# Redesigning a nanobody against a bacterial CRM domain protein

The target, a bacterial CRM domain-containing protein: MPLTPKQKQTLKAQAHALHPIVLIGNNGFTDNVKKEIETGLEAHELIKIRMQQTDRESRKETFKMICDTVHAEAIQLVGKVGILYRESARKNKVKK

The starting nanobody: QVQLVESGGGLVQAGGSLRLSCAASGRTFSTYIMAWFRQAPGKEREFVAAVSRRGVAVYADSVKGRFTISRDNAKNTVFLQMNSLKPEDTAVYYCAAIDPDYNFLREERYDYWGQGTQVTVSS

Co-folded model of the target and the binder:
């Protein structure tokens, strides 16, 4: 289910204190980067990534294509930092 | 209005290489994400690779490391370099264009499609 605006604001606030756990270098969105992002999302659901590309439009495109590929919600992109969210099958608790 | 025409398909032995081209007629090529899809007989069409306006590329897991997508915006052309071809790569390959605001994995969101080019990989 898509996130509501209120849910996104809550996630933005929660992400404020996070450190980037994945660095996307000049080689871009490689298979290793994808695996790191998948692992991070499964472990933490809400993660921060950093893109080293200097071109702002390339960073926007990279972040969009990452989120599409890993089926994550794009929470925020500010400068070189992207915040993305996906419910984790591992952390997905059985709730009543 | 955009027409997409694929070329470069053919018969190749396993382990060989092919380079597909997709020529776009129209002024809107540079505004789209360009992608390749393929469809083997009796199977659903599947995503192969996409490249953003600025060259950001994404690949299906089955082709990573073997295929390279690229584009030349000045010539309104997108390419698919296919190396280390396997019989499983046998399919009709389609070039397609999608508005960058849509999820490029959503096949139904693609505005324009070529008619396809056949790639056959023999043992």

The nanobody sits on a mostly helical patch of the target, where hydrophobic F29 and M65 lie among charged residues such as E61, K64 and D68. Its CDR2 and CDR3 loops supply most of the contacts. Numbering is sequential along each chain and follows no antibody scheme. Every structure and binding outcome here is computed, not measured.

## V56M, V58I and Y102F

In CDR2, V56 rests against target T62 and M65, and V58 against target F29 and M65. In CDR3, Y102 makes a backbone hydrogen bond to target K64. Would this candidate bind more weakly than the starting design, or more strongly?

More strongly, the prediction says, and all three replacements carry forward. M56 adds target F29 to its contacts, I58 keeps F29 but lets go of M65, and F102 preserves the backbone bond. Nearby, binder S52 shifts its packing from target E61 to M65. The longer methionine may fill the hydrophobic patch better, though its contribution is not isolated.

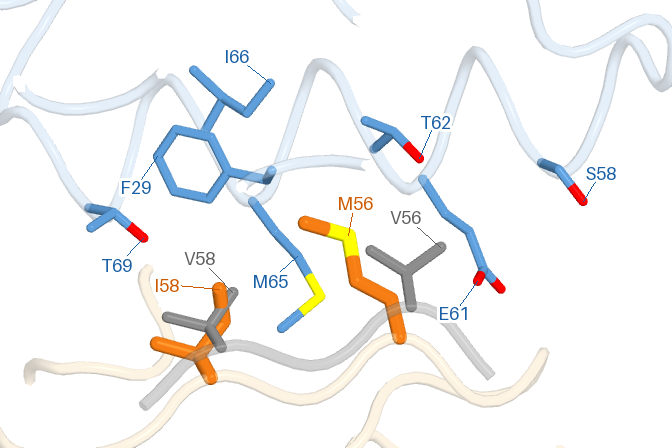
V56M and V58I near target F29, T62 and M65, with old side chains gray, new ones orange and target residues blue. The close-ups each come from a single predicted structure, whose polar contacts are dashed; the description keeps to bonds found in a majority of the models.

## R53Y, D101E and E107T

R53 in CDR2 forms a salt bridge with target E61. In CDR3, D101 grazes target K64 and E107 has no lasting contact. Would these replacements disrupt binding?

No, they enhance predicted binding, and this becomes the best design so far. Y53 only brushes target E61, while E101 and T107 remain peripheral. However, binder R54 now forms a salt bridge with E61, S52 packs against it again, and I33 gains contact with target M65. The benefit may come from this resettling of neighbors.

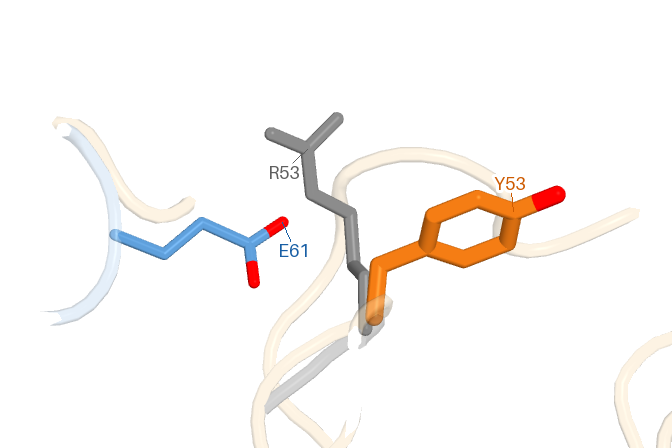
R53Y beside target E61.

## R54Y, F102Y and F104L

R54 lies against target E57, S58 and E61, holding E61 by a salt bridge and a backbone hydrogen bond. F102 bonds to target K64. F104, in CDR3, packs against target M65 and D68, with a backbone bond to D68. How does this candidate stack up against the best design so far?

Far behind in predicted binding, with no reliable placement on the target. Tyrosine at 102 was already accommodated in the starting design, so the lost charge at 54 and the lost ring at 104 are likelier causes.

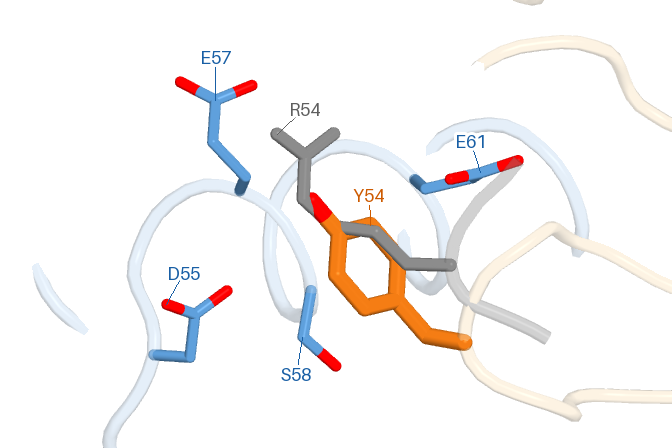
R54Y near target D55, E57, S58 and E61.

## R54L, F102E and F104Y

R54 pairs with target E61, F102 bonds to target K64, and F104 covers target M65 and D68. Is this candidate an upgrade or a downgrade?

A steep predicted downgrade, with no dependable docking. Leucine cannot form arginine's salt bridge, and the other replacements bring a negative charge and a hydroxyl toward the helix carrying target D68. Any of these could contribute.

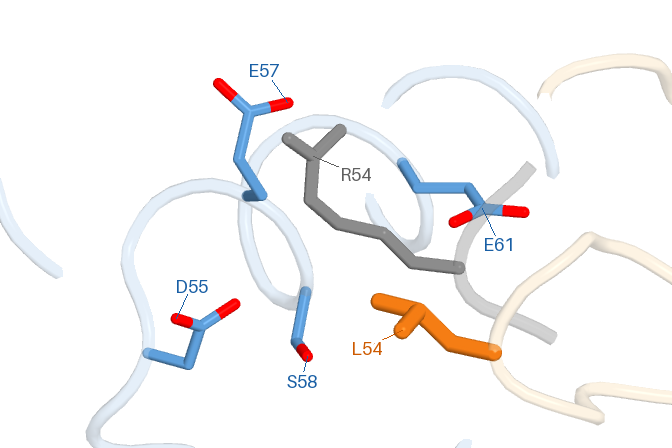
R54L near target D55, E57, S58 and E61.

## R54L, M56V and F104Y

Here R54, the partner of target E61, and F104, on target M65 and D68, change alongside M56, which spans target F29, T62 and M65. Would binding be weaker or stronger?

Much weaker, most likely, and the modelled position is uncertain. Valine at 56 was tolerated at the start, and F102 is untouched. Suspicion therefore falls on R54L and F104Y, whose effects cannot be separated.

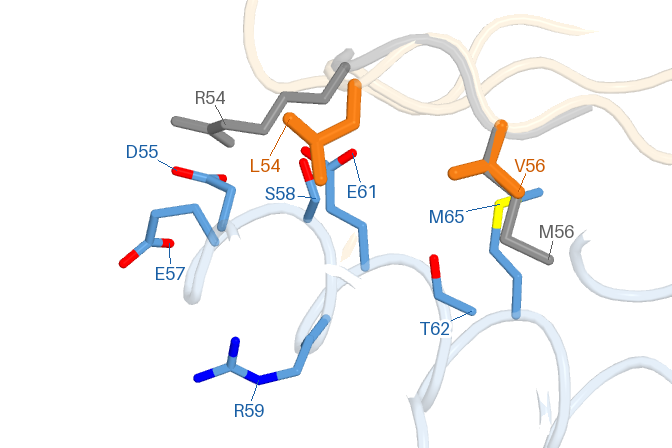
R54L and M56V, overlaid on the earlier design's pose, near target E57, E61, T62 and M65.

## A50P, E101L and F104L

A50 in CDR2 skims target M65, E101 skims target K64, and F104 presses on target M65 and D68. Would these replacements disrupt binding?

Yes, severely, according to the prediction, which finds no convincing complex. Proline may distort the strand leading into CDR2, while the leucines remove a charge near target K64 and an aromatic surface over M65.

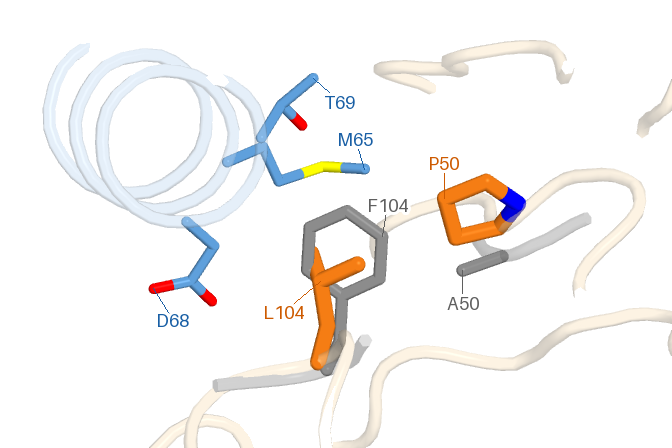
F104L and A50P near target M65, D68 and T69.

## P100F, R106S and D111R

All three positions lie in CDR3. P100 makes a backbone hydrogen bond to target K64, while R106 and D111 have no persistent contact. How does this candidate compare with the best design so far?

It comes out ahead in predicted binding, and all three replacements are kept. F100 retains the backbone bond and adds packing against target E61 and K64, whose side chains offer nonpolar stems beneath their charged tips. That is the most visible explanation, although S106 and R111, still without steady contacts, could help indirectly.

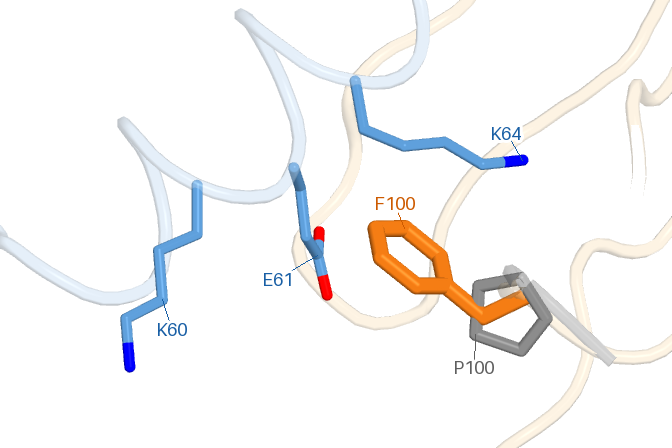
P100F near target K60, E61 and K64.

## Y53G, N103Y and F104L

Y53 brushes target E61, N103 in CDR3 leans on target D68, and F104 lies over target M65 and D68. Upgrade or downgrade?

A large predicted downgrade, leaving the binder's placement unresolved. Glycine may loosen CDR2, while a bulkier 103 beside a smaller 104 may spoil the fit around target D68.

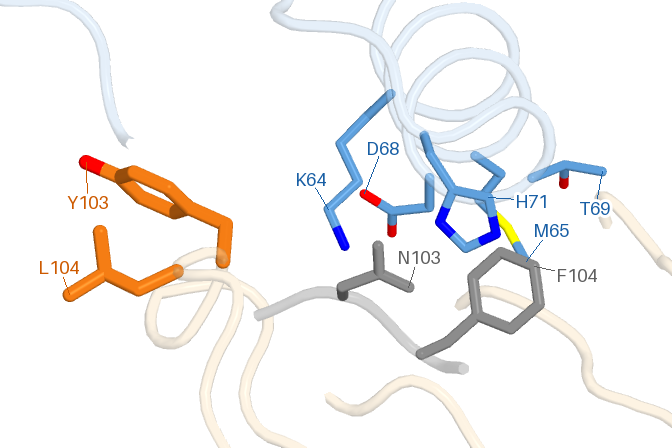
F104L and N103Y, overlaid on the earlier design's pose, near target M65, D68 and T69.

## I33Y, I58Y and L105R

I33 in CDR1 touches target M65, and I58 now contacts both target F29 and M65. L105 in CDR3 grazes target D68, T69 and H71. Would this candidate bind more weakly or more strongly?

Far more weakly, by prediction, with no trustworthy bound arrangement. Adding two large rings around target M65 may crowd it, and the effect of the new charge at 105 is unknown.

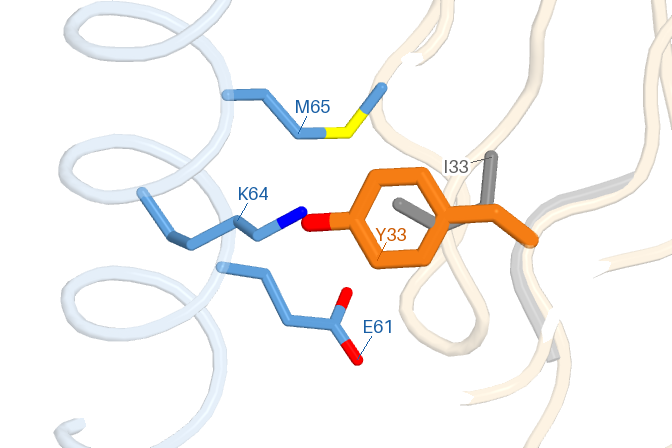
I33Y, overlaid on the earlier design's pose, near target E61, K64 and M65.

## G55N, I58Q and F102D

G55 in CDR2 lies just within reach of target E61, I58 covers target F29 and M65, and F102 bonds to target K64. Would these replacements disrupt binding?

Yes, predicted binding drops sharply, and no clear docking emerges. Glutamine is a polar partner for a greasy patch, and asparagine may constrain the CDR2 turn. Aspartate could still make the backbone bond at 102, but lacks a ring that might support the loop.

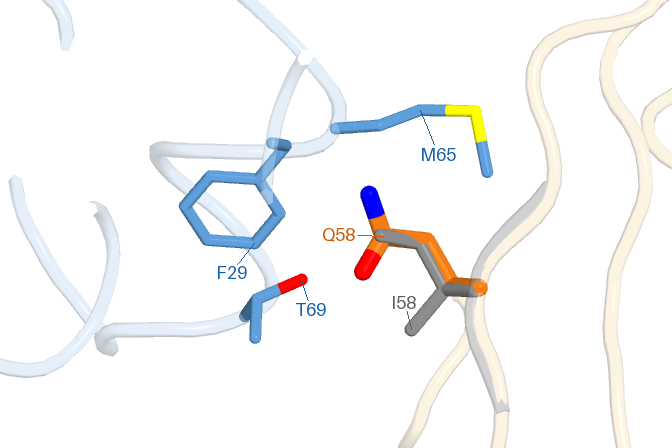
I58Q, overlaid on the earlier design's pose, near target F29, M65 and T69.

## A50V, F102M and F104E

A50 sits at the edge of target M65, F102 bonds to target K64, and F104 contacts target M65 and D68. Where does this candidate stand against the best design so far?

Well behind, in a prediction that cannot place it reliably. Glutamate at 104 would face hydrophobic M65 and like-charged D68 on the target, a plausible mismatch, though the other replacements may add to it.

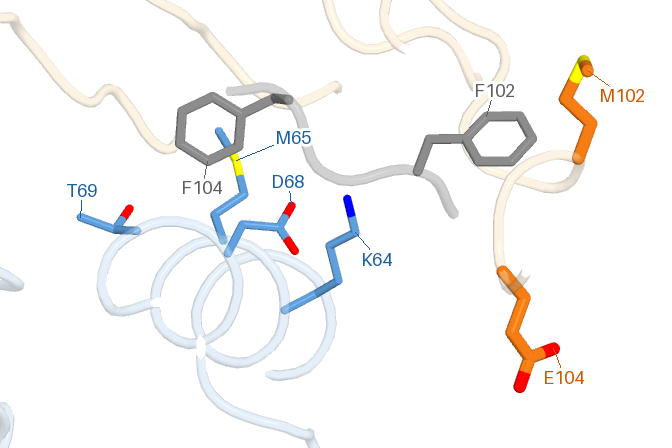
F104E and F102M, overlaid on the earlier design's pose, near target K64, M65 and D68.

## S52E, Y53K and G55P

In CDR2, S52 packs against target E61 and hydrogen-bonds to it, while Y53 and G55 touch it only lightly. Is this an upgrade or a downgrade?

A major computed downgrade, without a credible bound position. Glutamate at 52 probably repels target E61, and proline may distort the turn. Lysine is less suspect, since position 53 began positively charged.

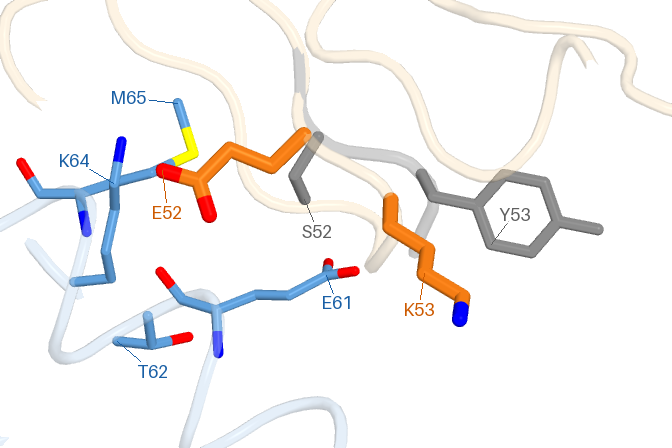
S52E and Y53K, overlaid on the earlier design's pose, near target E61, T62 and M65.

## F100E, F102D and F104K

These CDR3 phenylalanines line the target helix: F100 at E61 and K64, F102 at K64, and F104 at M65 and D68. Would the charged version bind more weakly or more strongly?

Much more weakly, the model suggests, and its docking is uncertain. Charge pairing with target K64 and D68 looks possible on paper, but apparently cannot make up for losing the rings.

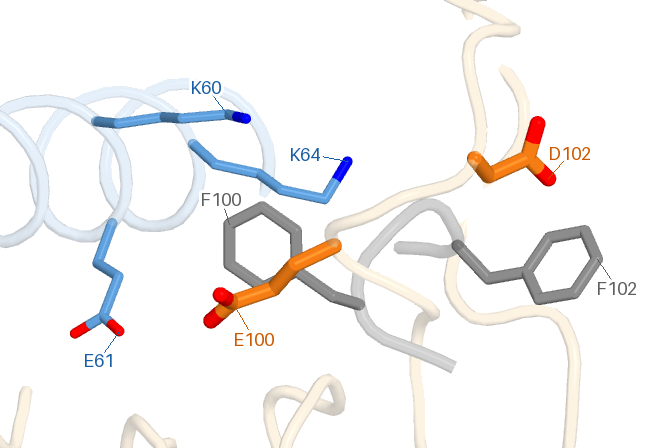
F100E and F102D near target K60, E61 and K64.

## I33Y, F104L and L105F

I33 and F104 both touch target M65, F104 also holds target D68, and L105 skims target D68, T69 and H71. Would these replacements disrupt binding?

Yes, predicted binding is much worse, although this candidate does keep a defined pose. Y33 and L104 preserve their predecessors' contacts, and F105 packs against target D68 and T69. Binder R54 gains a salt bridge to target D55, while M56 loses target F29. These contacts do not readily explain so large a drop. They do show that neither I33Y nor F104L necessarily prevents modelled docking.

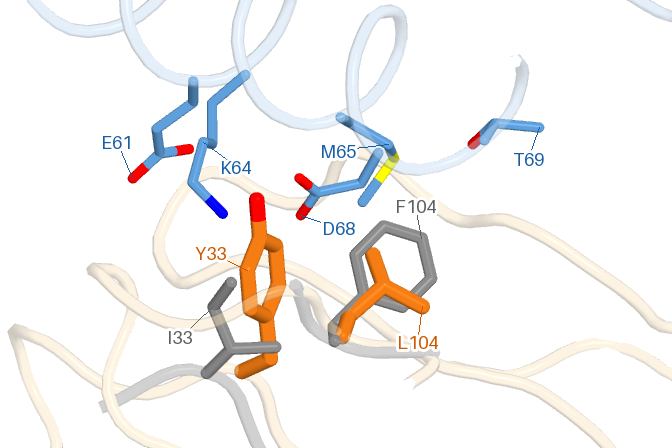
F104L and I33Y near target E61, K64, M65 and D68.

## Y53G, F102T and L105A

Y53 grazes target E61, F102 bonds to target K64, and L105 lies lightly against target D68, T69 and H71. How does this candidate stack up against the best design so far?

Far behind on expected binding, with no settled placement. Little direct side-chain packing is removed, so the contacts offer no clear explanation. These larger residues may help shape their loops.

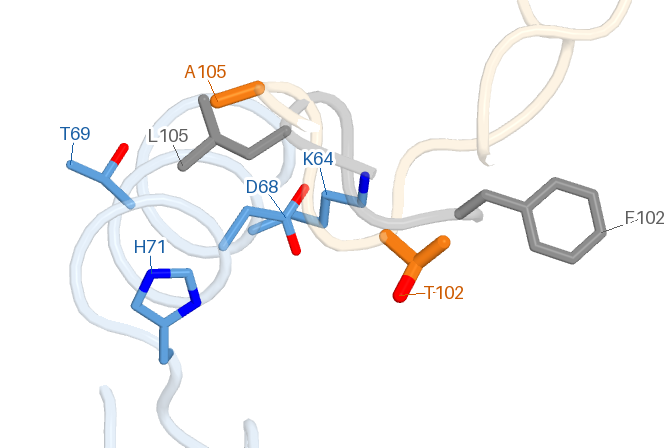
F102T and L105A, overlaid on the earlier design's pose, near target K64, D68, T69 and H71.

## M56I, N103S and L105G

M56 spans target F29, T62 and M65, N103 rests on target D68, and L105 brushes D68 and its neighbors. Upgrade or downgrade?

A heavy predicted downgrade, with the complex poorly defined. Isoleucine may lack methionine's reach, but the shorter valine docked in the starting design. Trimming 103 and 105 may therefore matter too, by loosening CDR3.

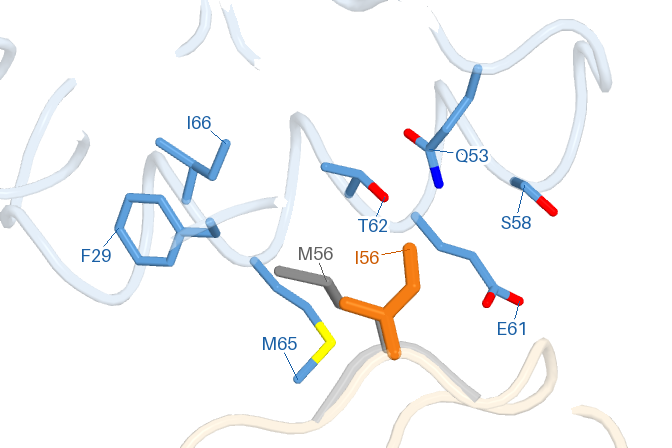
M56I, overlaid on the earlier design's pose, near target F29, T62 and M65.

## S52G, F100I and L105I

S52 hydrogen-bonds to target E61, F100 packs against target E61 and K64, and L105 skims target D68, T69 and H71. Would binding be weaker or stronger?

Far weaker, most likely, and no reliable docking is found. Glycine removes the hydroxyl beside target E61, and the branched isoleucines may reshape CDR3. Earlier designs docked with proline at 100, so losing that ring is probably not the whole story.

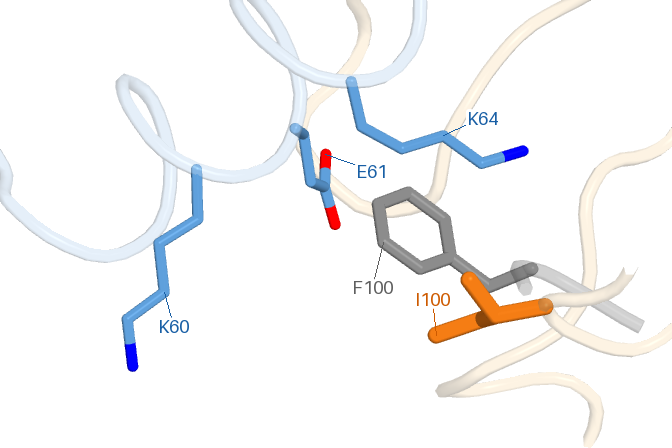
F100I, overlaid on the earlier design's pose, near target K60, E61 and K64.

## What this target wants from a binder

The best design overall carries R53Y, V56M, V58I, P100F, D101E, Y102F, R106S, E107T and D111R. It is predicted to bind far better than the start, with a confidently modelled interface.

Its sequence: QVQLVESGGGLVQAGGSLRLSCAASGRTFSTYIMAWFRQAPGKEREFVAAVSYRGMAIYADSVKGRFTISRDNAKNTVFLQMNSLKPEDTAVYYCAAIDFEFNFLSTERYRYWGQGTQVTVSS

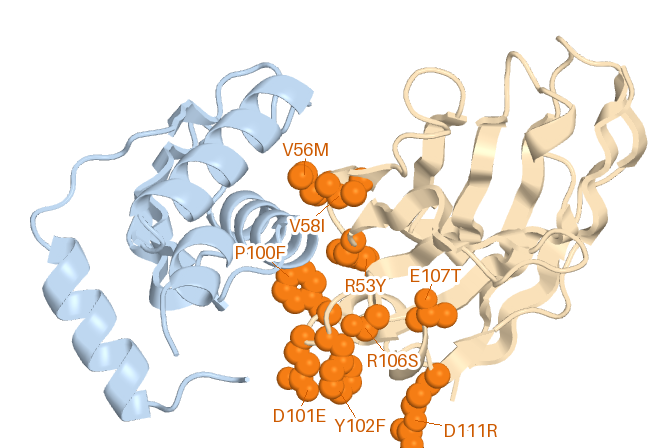
The final complex, with the target pale blue, the binder pale orange and side chains that differ from the start as orange spheres.

Because replacements always came in groups, preferences at single positions are inferences. Around target E61, the predictions favor a small hydrogen-bonding serine at binder position 52 and a positive arginine at 54. Over target M65 they favor aliphatic side chains, I33, M56 and I58, with the last two also reaching target F29. At the edge, the binder's framework K64 retains a salt bridge to target D31.

In CDR3, the predictions favor F100 against target E61 and K64, an aromatic residue at 102, and N103 and F104 at target D68, with F104 also covering M65. Backbone hydrogen bonds from this loop hold target K64 and D68.

They disfavor combinations that remove R54 or F104, put polar groups on the hydrophobic patch, trade the CDR3 rings for charges, or introduce proline or glycine into the binding loops. Although the site is rich in charge, the modelled preference is for nonpolar packing supported by well-placed polar bonds.